Student: The target is a PH domain-containing protein from a Chloroflexota bacterium: MNTPADHIAWVRTLIALSPVVAGHRIIRETVEETVAIYRYRVTLLDSSLLEMSERVAQRGTGVVVTKYSFHWQDSSGNLIARWDTAPHHLSLPTFPHHIHDGGEANIQPHAQVSIADVLVEIARRLQERR

The starting nanobody, numbered sequentially along its chain, is: QVQLVESGGGLVQPGGSLRLSCAASGFTFSYYFMAWFRQAPGKEREGVSWLSPSGSITTYVDSVKDRFTISRHNANNTVYLQMNMLKPEDTAIYYCAANLLLPLGLAPKYVQYWGQGTQVTVSS

Predicted starting complex, target first:
């Protein structure tokens, strides 16, 4: 059985051992019996910033992520990409899941992602820039 | 108690297809990167494909791209490899593999858990 606390432990493990992460800060973390919420600020090796947040809830023998935001910005604060579930884009075929790629206004449909997917994509993009 | 059990291997003619399955138990399947490796006689074990925990991101070595498809069904703790347009060069023992950490590459030394393998033989 997986709990919200188990999910948080998994996320923190991925951050701690990811080859693209230079450091992180916990902005917010609340872990309850059936729900957990976190916001972490992650500094990447190229000095860019990934702000991560999820809400996870107990569902049966596991957890579900009920909302997320993975906001990636350069060292000057400009948006590189954000994967999120904010309910402002009702017409997208993937609602509520979407990506802002290269800028806030460039909104595209996107399948649901986990932090593991986002870290893989960031690693790929950083490797392409070197 | 971690177990990865492959099935679906066998003998097939060139141009044929096989679907490999890997049933997983003993760990939280949905947290793990899953992969297929293969080892031909007299060669080192090499990565074929891997798949992120959600199934949304895949990677393939060039020699199998567009012929092989990796997928997973997290509710059934199973990962699959659909192999189409098979060639004699694809003959190998195919291994299911699992890793909690982001893969640094398709190198066997980084794999956390291995299956026992299933033989795939492509011959006329």
């Amino acid at each position: 059985m997986n709990t919200p606390a188990d999910h948080i432990a998994w996320v923190r493990t991925l951050i701690a051992l990811s080859p693209v992460v230079a450091g992180h800060r916990i902005i917010r973390e609340t872990v309850e019996e059936t729900v957990a919420i976190y916001r972490y600020r992650v500094t990447l090796l190229d000095s860019s910033l990934l702000e991560m947040s999820e809400r996870v809830a107990q569902r049966g023998t596991g957890v579900v992520v009920t909302k997320y935001s993975f906001h990636w910005q350069d060292s000057s604060g400009n948006l590189i990409a954000r994967w999120d579930t904010a309910p402002h884009h009702l017409s997208l075929p993937t609602f509520p899941h979407h990506i802002h790629d290269g800028g806030e206004a460039n909104i595209q449909p996107h399948a649901q992602v986990s932090i593991a997917d986002v870290l893989v994509e960031i690693a790929r993009r950083l490797q392409e820039r070197r | 108690q971690v177990q990865l059990v492959e099935s679906g291997g066998g003998l097939v003619q060139p141009g044929g297809s096989l679907r490999l399955s890997c049933a997983a138990s003993g760990f939280t399947f949905s947290y793990y990167f899953m992969a297929w490796f293969r080892q031909a006689p007299g060669k080192e074990r090499e990565g074929v494909s891997w798949l992120s925990p959600s199934g949304s991101i895949t990677t393939y070595v060039d020699s199998v791209k567009d012929r092989f498809t990796i997928s997973r069904h997290n509710a059934n703790n199973t990962v699959y490899l659909q192999m189409n347009m098979l060639k004699p060069e694809d003959t190998a023992i195919y291994y299911c593999a699992a890793n909690l950490l982001l893969p640094l590459g398709l190198a066997p030394k980084y794999v956390q858990y291995w299956g026992q393998g299933t033989q795939v033989t492509v011959s006329s």

Tutor: All structures and outcomes here come from computed models of the interface, not from measurements.

Student: Suppose Tyr31Asp were present in CDR1. Would the nanobody become a poorer binder?

Tutor: Yes, it is predicted to be poorer. Neither version has a reliable placement on the target, so contacts cannot say why. The starting design remains the reference, our best so far.

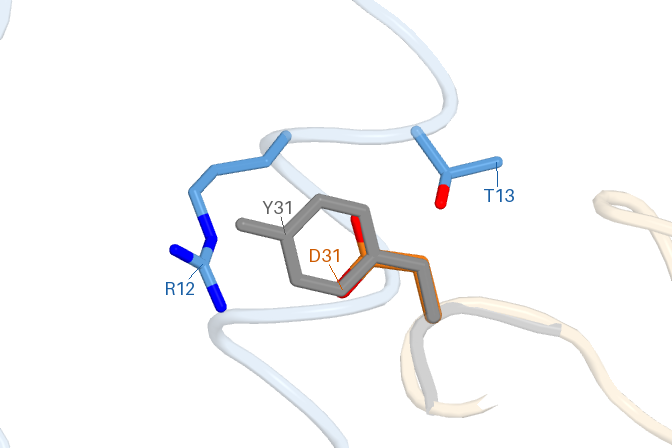
Tyr31Asp near target Arg12 and Thr13, with the old binder laid onto the new pose, the old side chain gray, the new one orange and target residues blue. These views use one predicted model apiece and draw its polar contacts as dashes; the description keeps to bonds found in a majority of the models.

Student: What happens to binding if we go with Ser54Thr in CDR2?

Tutor: Predicted binding gets weaker. Threonine keeps the hydroxyl and adds a methyl group, but both poses are too uncertain to interpret. Serine stays.

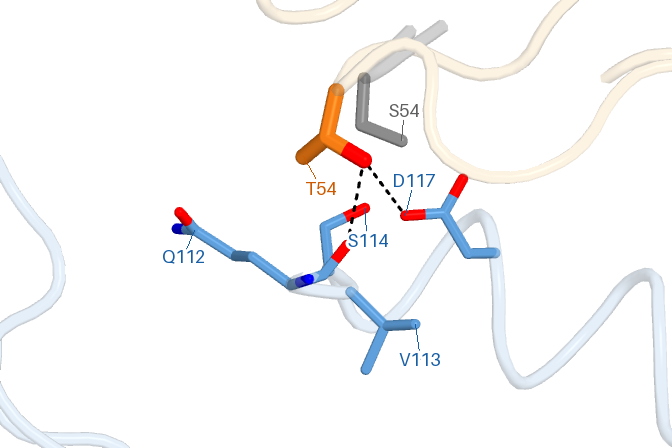
Ser54Thr beside target Gln112, Val113, Ser114 and Asp117.

Student: How does Leu100Tyr in CDR3 alter the way the binder recognises the target?

Tutor: Modelled recognition worsens. With leucine or the larger aromatic ring, the binder's placement is unsettled, leaving the cause unclear. Leucine stays.

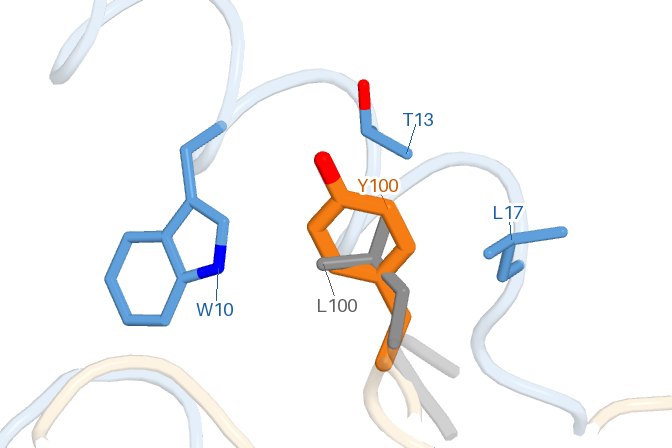
Leu100Tyr near target Trp10, Thr13 and Leu17.

Student: Claim: Leu101Trp, in CDR3, makes a better binder than the reference. Agree or disagree?

Tutor: Agree, it is predicted to bind far better. A credible pose now emerges, with the tryptophan against target Leu17, Pro19, Leu119 and Val120. Its broad ring probably covers this hydrophobic patch as leucine cannot. This becomes the reference.

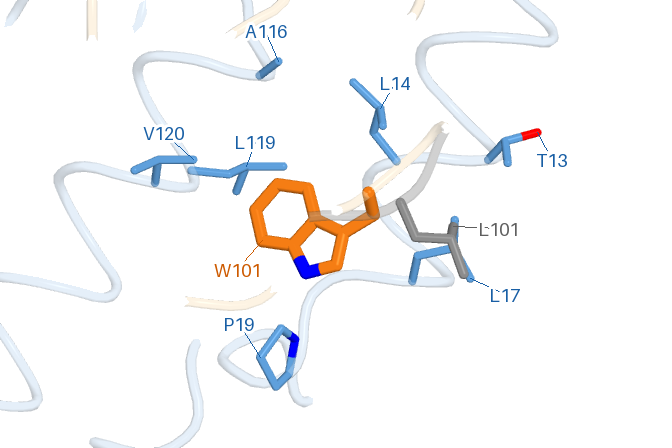
Leu101Trp among target Leu17, Pro19, Leu119 and Val120.

Student: Suppose Ser56Val were present in CDR2. Would the binder be poorer?

Tutor: No, it is expected to be better. Serine hydrogen-bonds to target Asp117, whereas valine only grazes that residue, Ala111 and Gln112. These contacts don't explain the gain, but Val56 joins the reference.

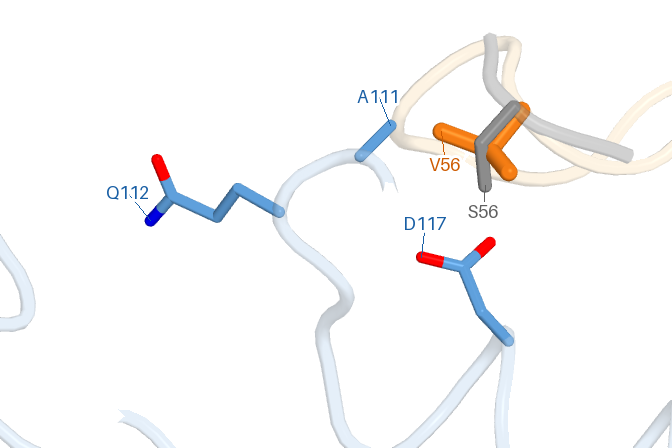
Ser56Val beside target Ala111, Gln112 and Asp117.

Student: What happens if we go with Tyr31Arg+Leu100Trp?

Tutor: Predicted binding gets much weaker. In the reference, binder Tyr31 rests against target Trp10 and hydrogen-bonds to it through the backbone, while binder Leu100 brushes target Trp10, Thr13, Leu14 and Leu17. The variant has no dependable pose. Lost aromatic packing or crowding could be responsible, but this round cannot separate them. Neither mutation is kept.

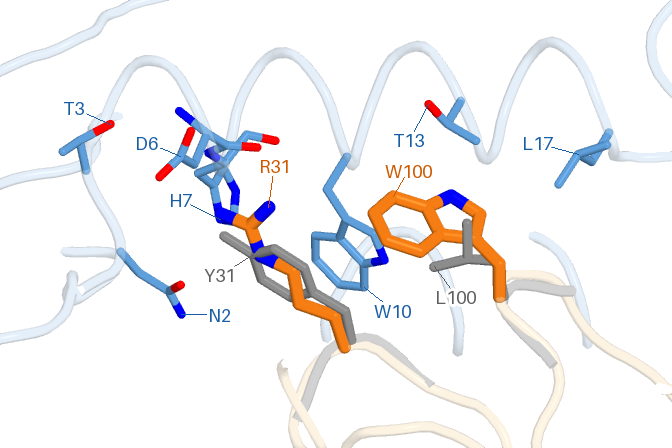
Tyr31Arg+Leu100Trp laid onto the earlier design's pose, near target Asp6, His7, Trp10, Thr13 and Leu17.

Student: How does Tyr31Asp+Trp101Leu alter recognition?

Tutor: It worsens sharply in the prediction, and the pose becomes uncertain. The binder gives up one ring against target Trp10 and another against target Leu17, Ser18, Pro19, Leu119 and Val120. Earlier single mutations favored both aromatics, especially the tryptophan, so both losses may contribute. The reference stands.

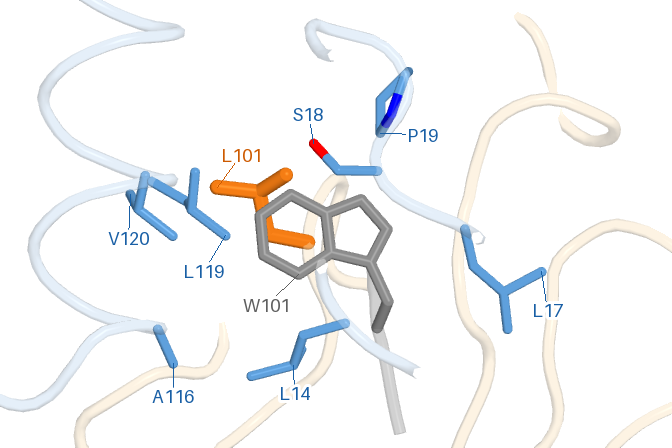
Trp101Leu among target Leu17, Ser18, Pro19, Leu119 and Val120.

Student: Claim: Phe33Tyr, in CDR1, beats the reference. Agree or disagree?

Tutor: Disagree; computed binding is far worse. Either ring lies against target Ala116 and Val120, and tyrosine adds a hydrogen bond to the Ala116 backbone. However, binder Trp101 loses its packing with target Pro19, Leu119 and Val120, while binder Leu102 and Leu104 pick up Val120 and Pro19, respectively. Accommodating the hydroxyl seems to displace the tryptophan, at a cost the new contacts don't repay. Phenylalanine stays.

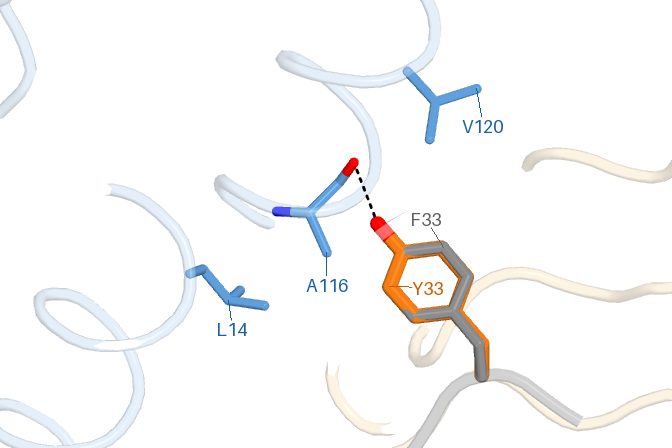
Phe33Tyr beside target Leu14, Ala116 and Val120.

Student: Suppose Trp50Val+Ser52Lys were present in CDR2. Would the binder be poorer?

Tutor: Yes, much poorer by prediction. Binder Trp50 only skims target Val120, and binder Ser52 hydrogen-bonds to target Asp117; with both replaced, no convincing pose remains. Lysine could in principle pair with aspartate but may be too long here, or losing tryptophan may unsettle the binder's surface. Both mutations are dropped.

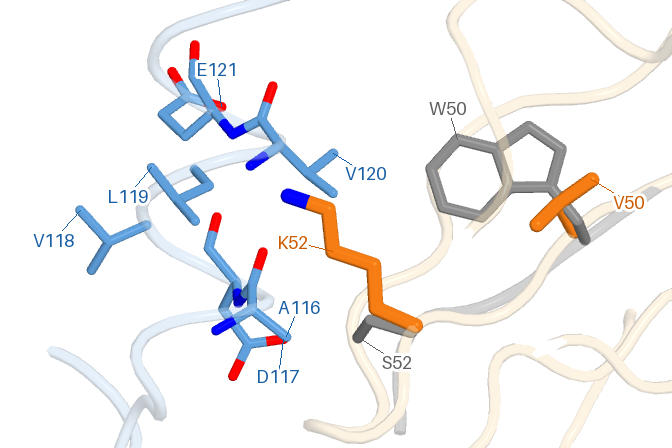
Trp50Val+Ser52Lys laid onto the earlier design's pose, near target Asp117, Val120 and Glu121.

Student: What happens to binding with Ser52Gly?

Tutor: It is predicted to weaken. Glycine has no hydroxyl, so the hydrogen bond to target Asp117 gives way to a faint contact, and binder Ile57 loses its packing against target Val120. Serine probably helps hold this loop in place, and it stays.

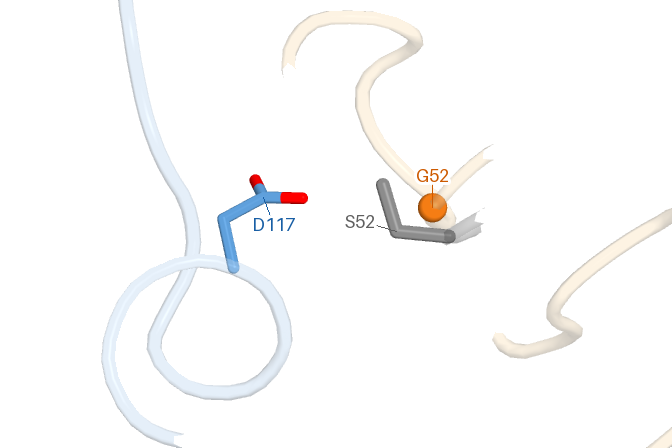
Ser52Gly beside target Asp117.

Student: How does Tyr31Gly alter recognition?

Tutor: Modelled recognition worsens. The binder's backbone still hydrogen-bonds to target Trp10, but the ring packing disappears, suggesting that the side chain itself matters. Tyrosine is retained.

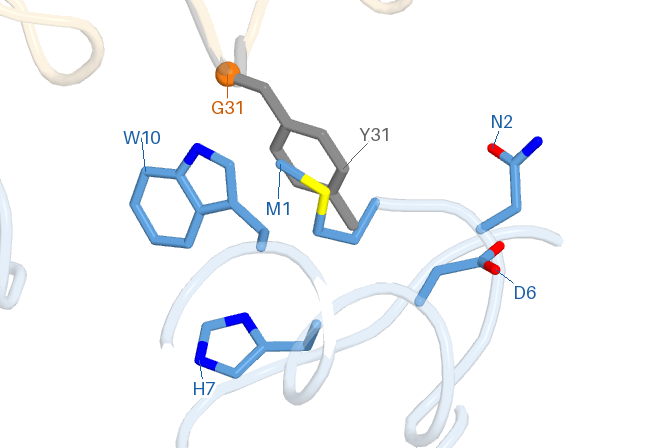
Tyr31Gly near target Asp6, His7 and Trp10.

Student: Claim: Ser54Asp improves on the reference. Agree or disagree?

Tutor: Disagree; it is expected to bind far worse. Serine hydrogen-bonds to target Asp117. Aspartate instead bonds to the backbone of target Ser114 and brings a negative charge close to Asp117. Repulsion likely outweighs both that bond and new packing between binder Val56 and target Asp117. The reference is unchanged.

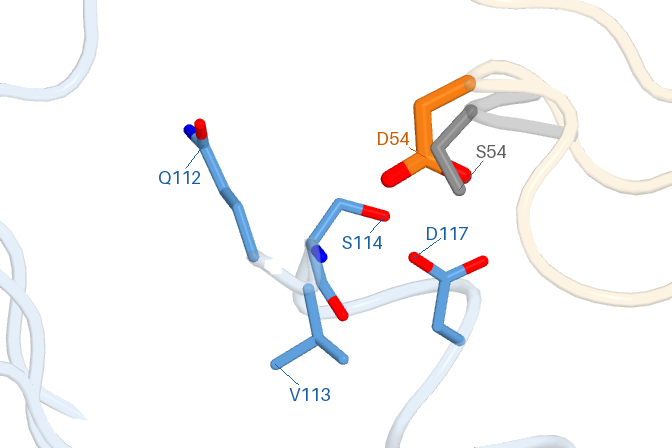
Ser54Asp beside target Gln112, Val113, Ser114 and Asp117.

Student: Suppose Pro53Trp were present in CDR2. Would the binder be poorer?

Tutor: Yes, far poorer in the model. Proline nestles against target Trp10 and Ala116, whereas the tryptophan variant cannot be placed reliably. It may be too bulky, or the loop may need proline's rigidity. Proline stays.

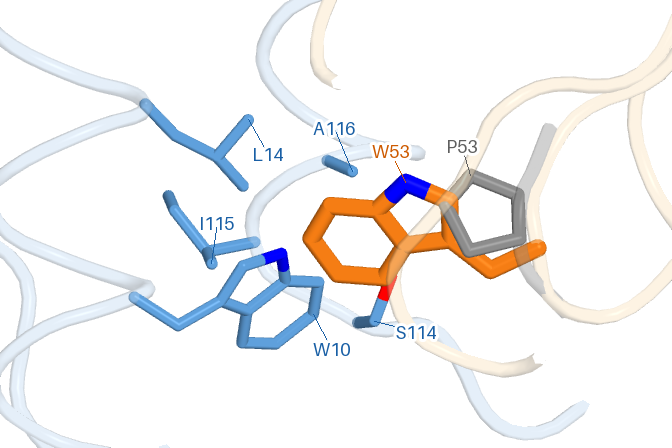
Pro53Trp near target Trp10, Leu14 and Ala116.

Student: What happens if we go with Ser52Thr+Leu100Ile?

Tutor: Predicted binding improves. Binder Thr52 keeps serine's hydrogen bond to target Asp117 and adds packing against Asp117 and Val120. Binder Ile100, like leucine, lightly contacts target Trp10, Thr13, Leu14 and Leu17. Threonine's extra methyl is a plausible contributor, but neither mutation is tested alone. Both enter the reference.

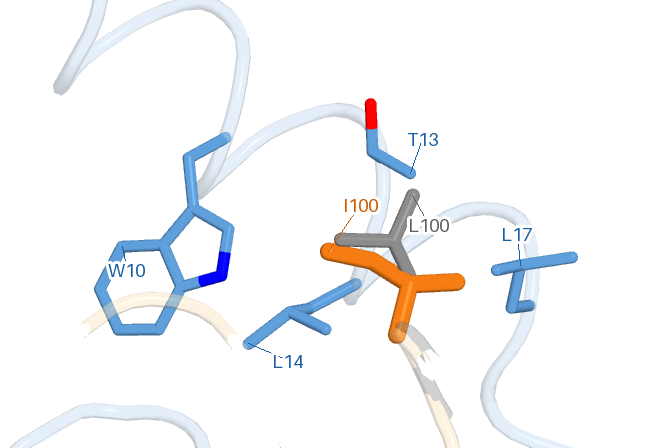
Leu100Ile near target Trp10, Thr13, Leu14 and Leu17.

Student: How does Ile100Gly alter recognition?

Tutor: It is predicted to worsen. Glycine keeps none of isoleucine's light contacts. Binder Trp101 also loses packing with target Ser18, Pro19 and Leu119, while binder Leu102 settles against target Pro19, Leu119 and Val120. Isoleucine may therefore help position its neighbour, and it stays.

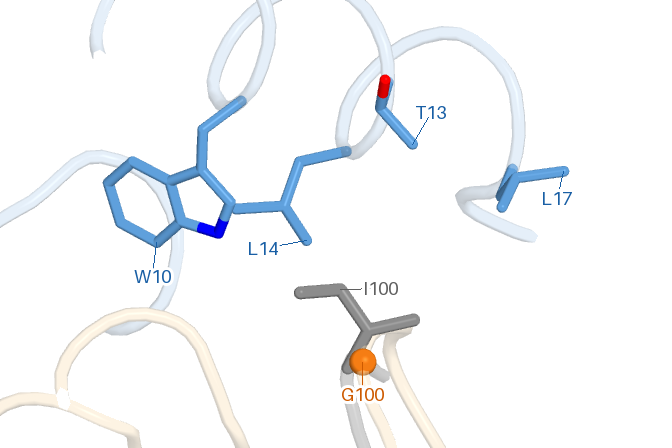
Ile100Gly near target Trp10, Thr13, Leu14 and Leu17.

Student: Which design comes out best overall?

Tutor: The one carrying Ser52Thr+Ser56Val+Leu100Ile+Leu101Trp, which has a confidently modelled interface and is predicted to bind far better than the start: QVQLVESGGGLVQPGGSLRLSCAASGFTFSYYFMAWFRQAPGKEREGVSWLTPSGVITTYVDSVKDRFTISRHNANNTVYLQMNMLKPEDTAIYYCAANIWLPLGLAPKYVQYWGQGTQVTVSS

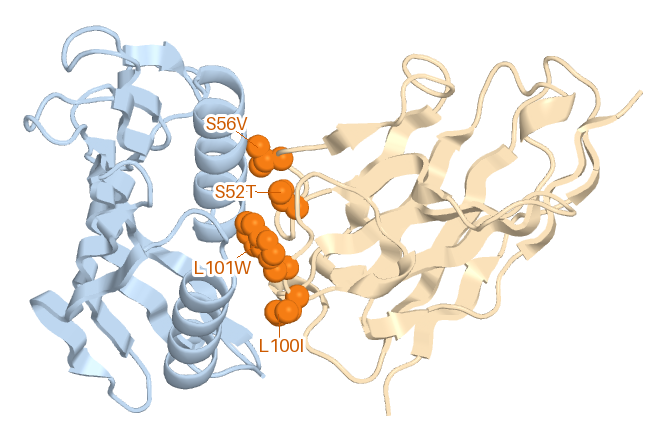
The final complex, with the target pale blue, the binder pale orange and the Ser52Thr+Ser56Val+Leu100Ile+Leu101Trp side chains as orange spheres.

Student: So what does this target want from a binder?

Tutor: The predictions favor tryptophan at binder position 101, covering the patch formed by target Leu17, Ser18, Pro19, Leu119 and Val120, with an aliphatic neighbour at 100. In CDR1, they favor Phe33 against target Ala116 and Val120, and Tyr31 against target Trp10, where it also hydrogen-bonds to the backbone of target His7.

In CDR2, they favor small hydroxyl side chains, Thr52 and Ser54, bonding to target Asp117. Alongside these, binder Pro53 meets target Trp10 and Ala116, and binder Ile57 meets target Asp117 and Val120. Valine is preferred to serine at binder position 56, for unclear reasons.

They disfavor negative charge at binder position 54, bulk at 53, and glycine at 31, 52 or 100. They also disfavor tyrosine at 33, where an extra hydrogen bond appears to cost binder Trp101 much of its packing.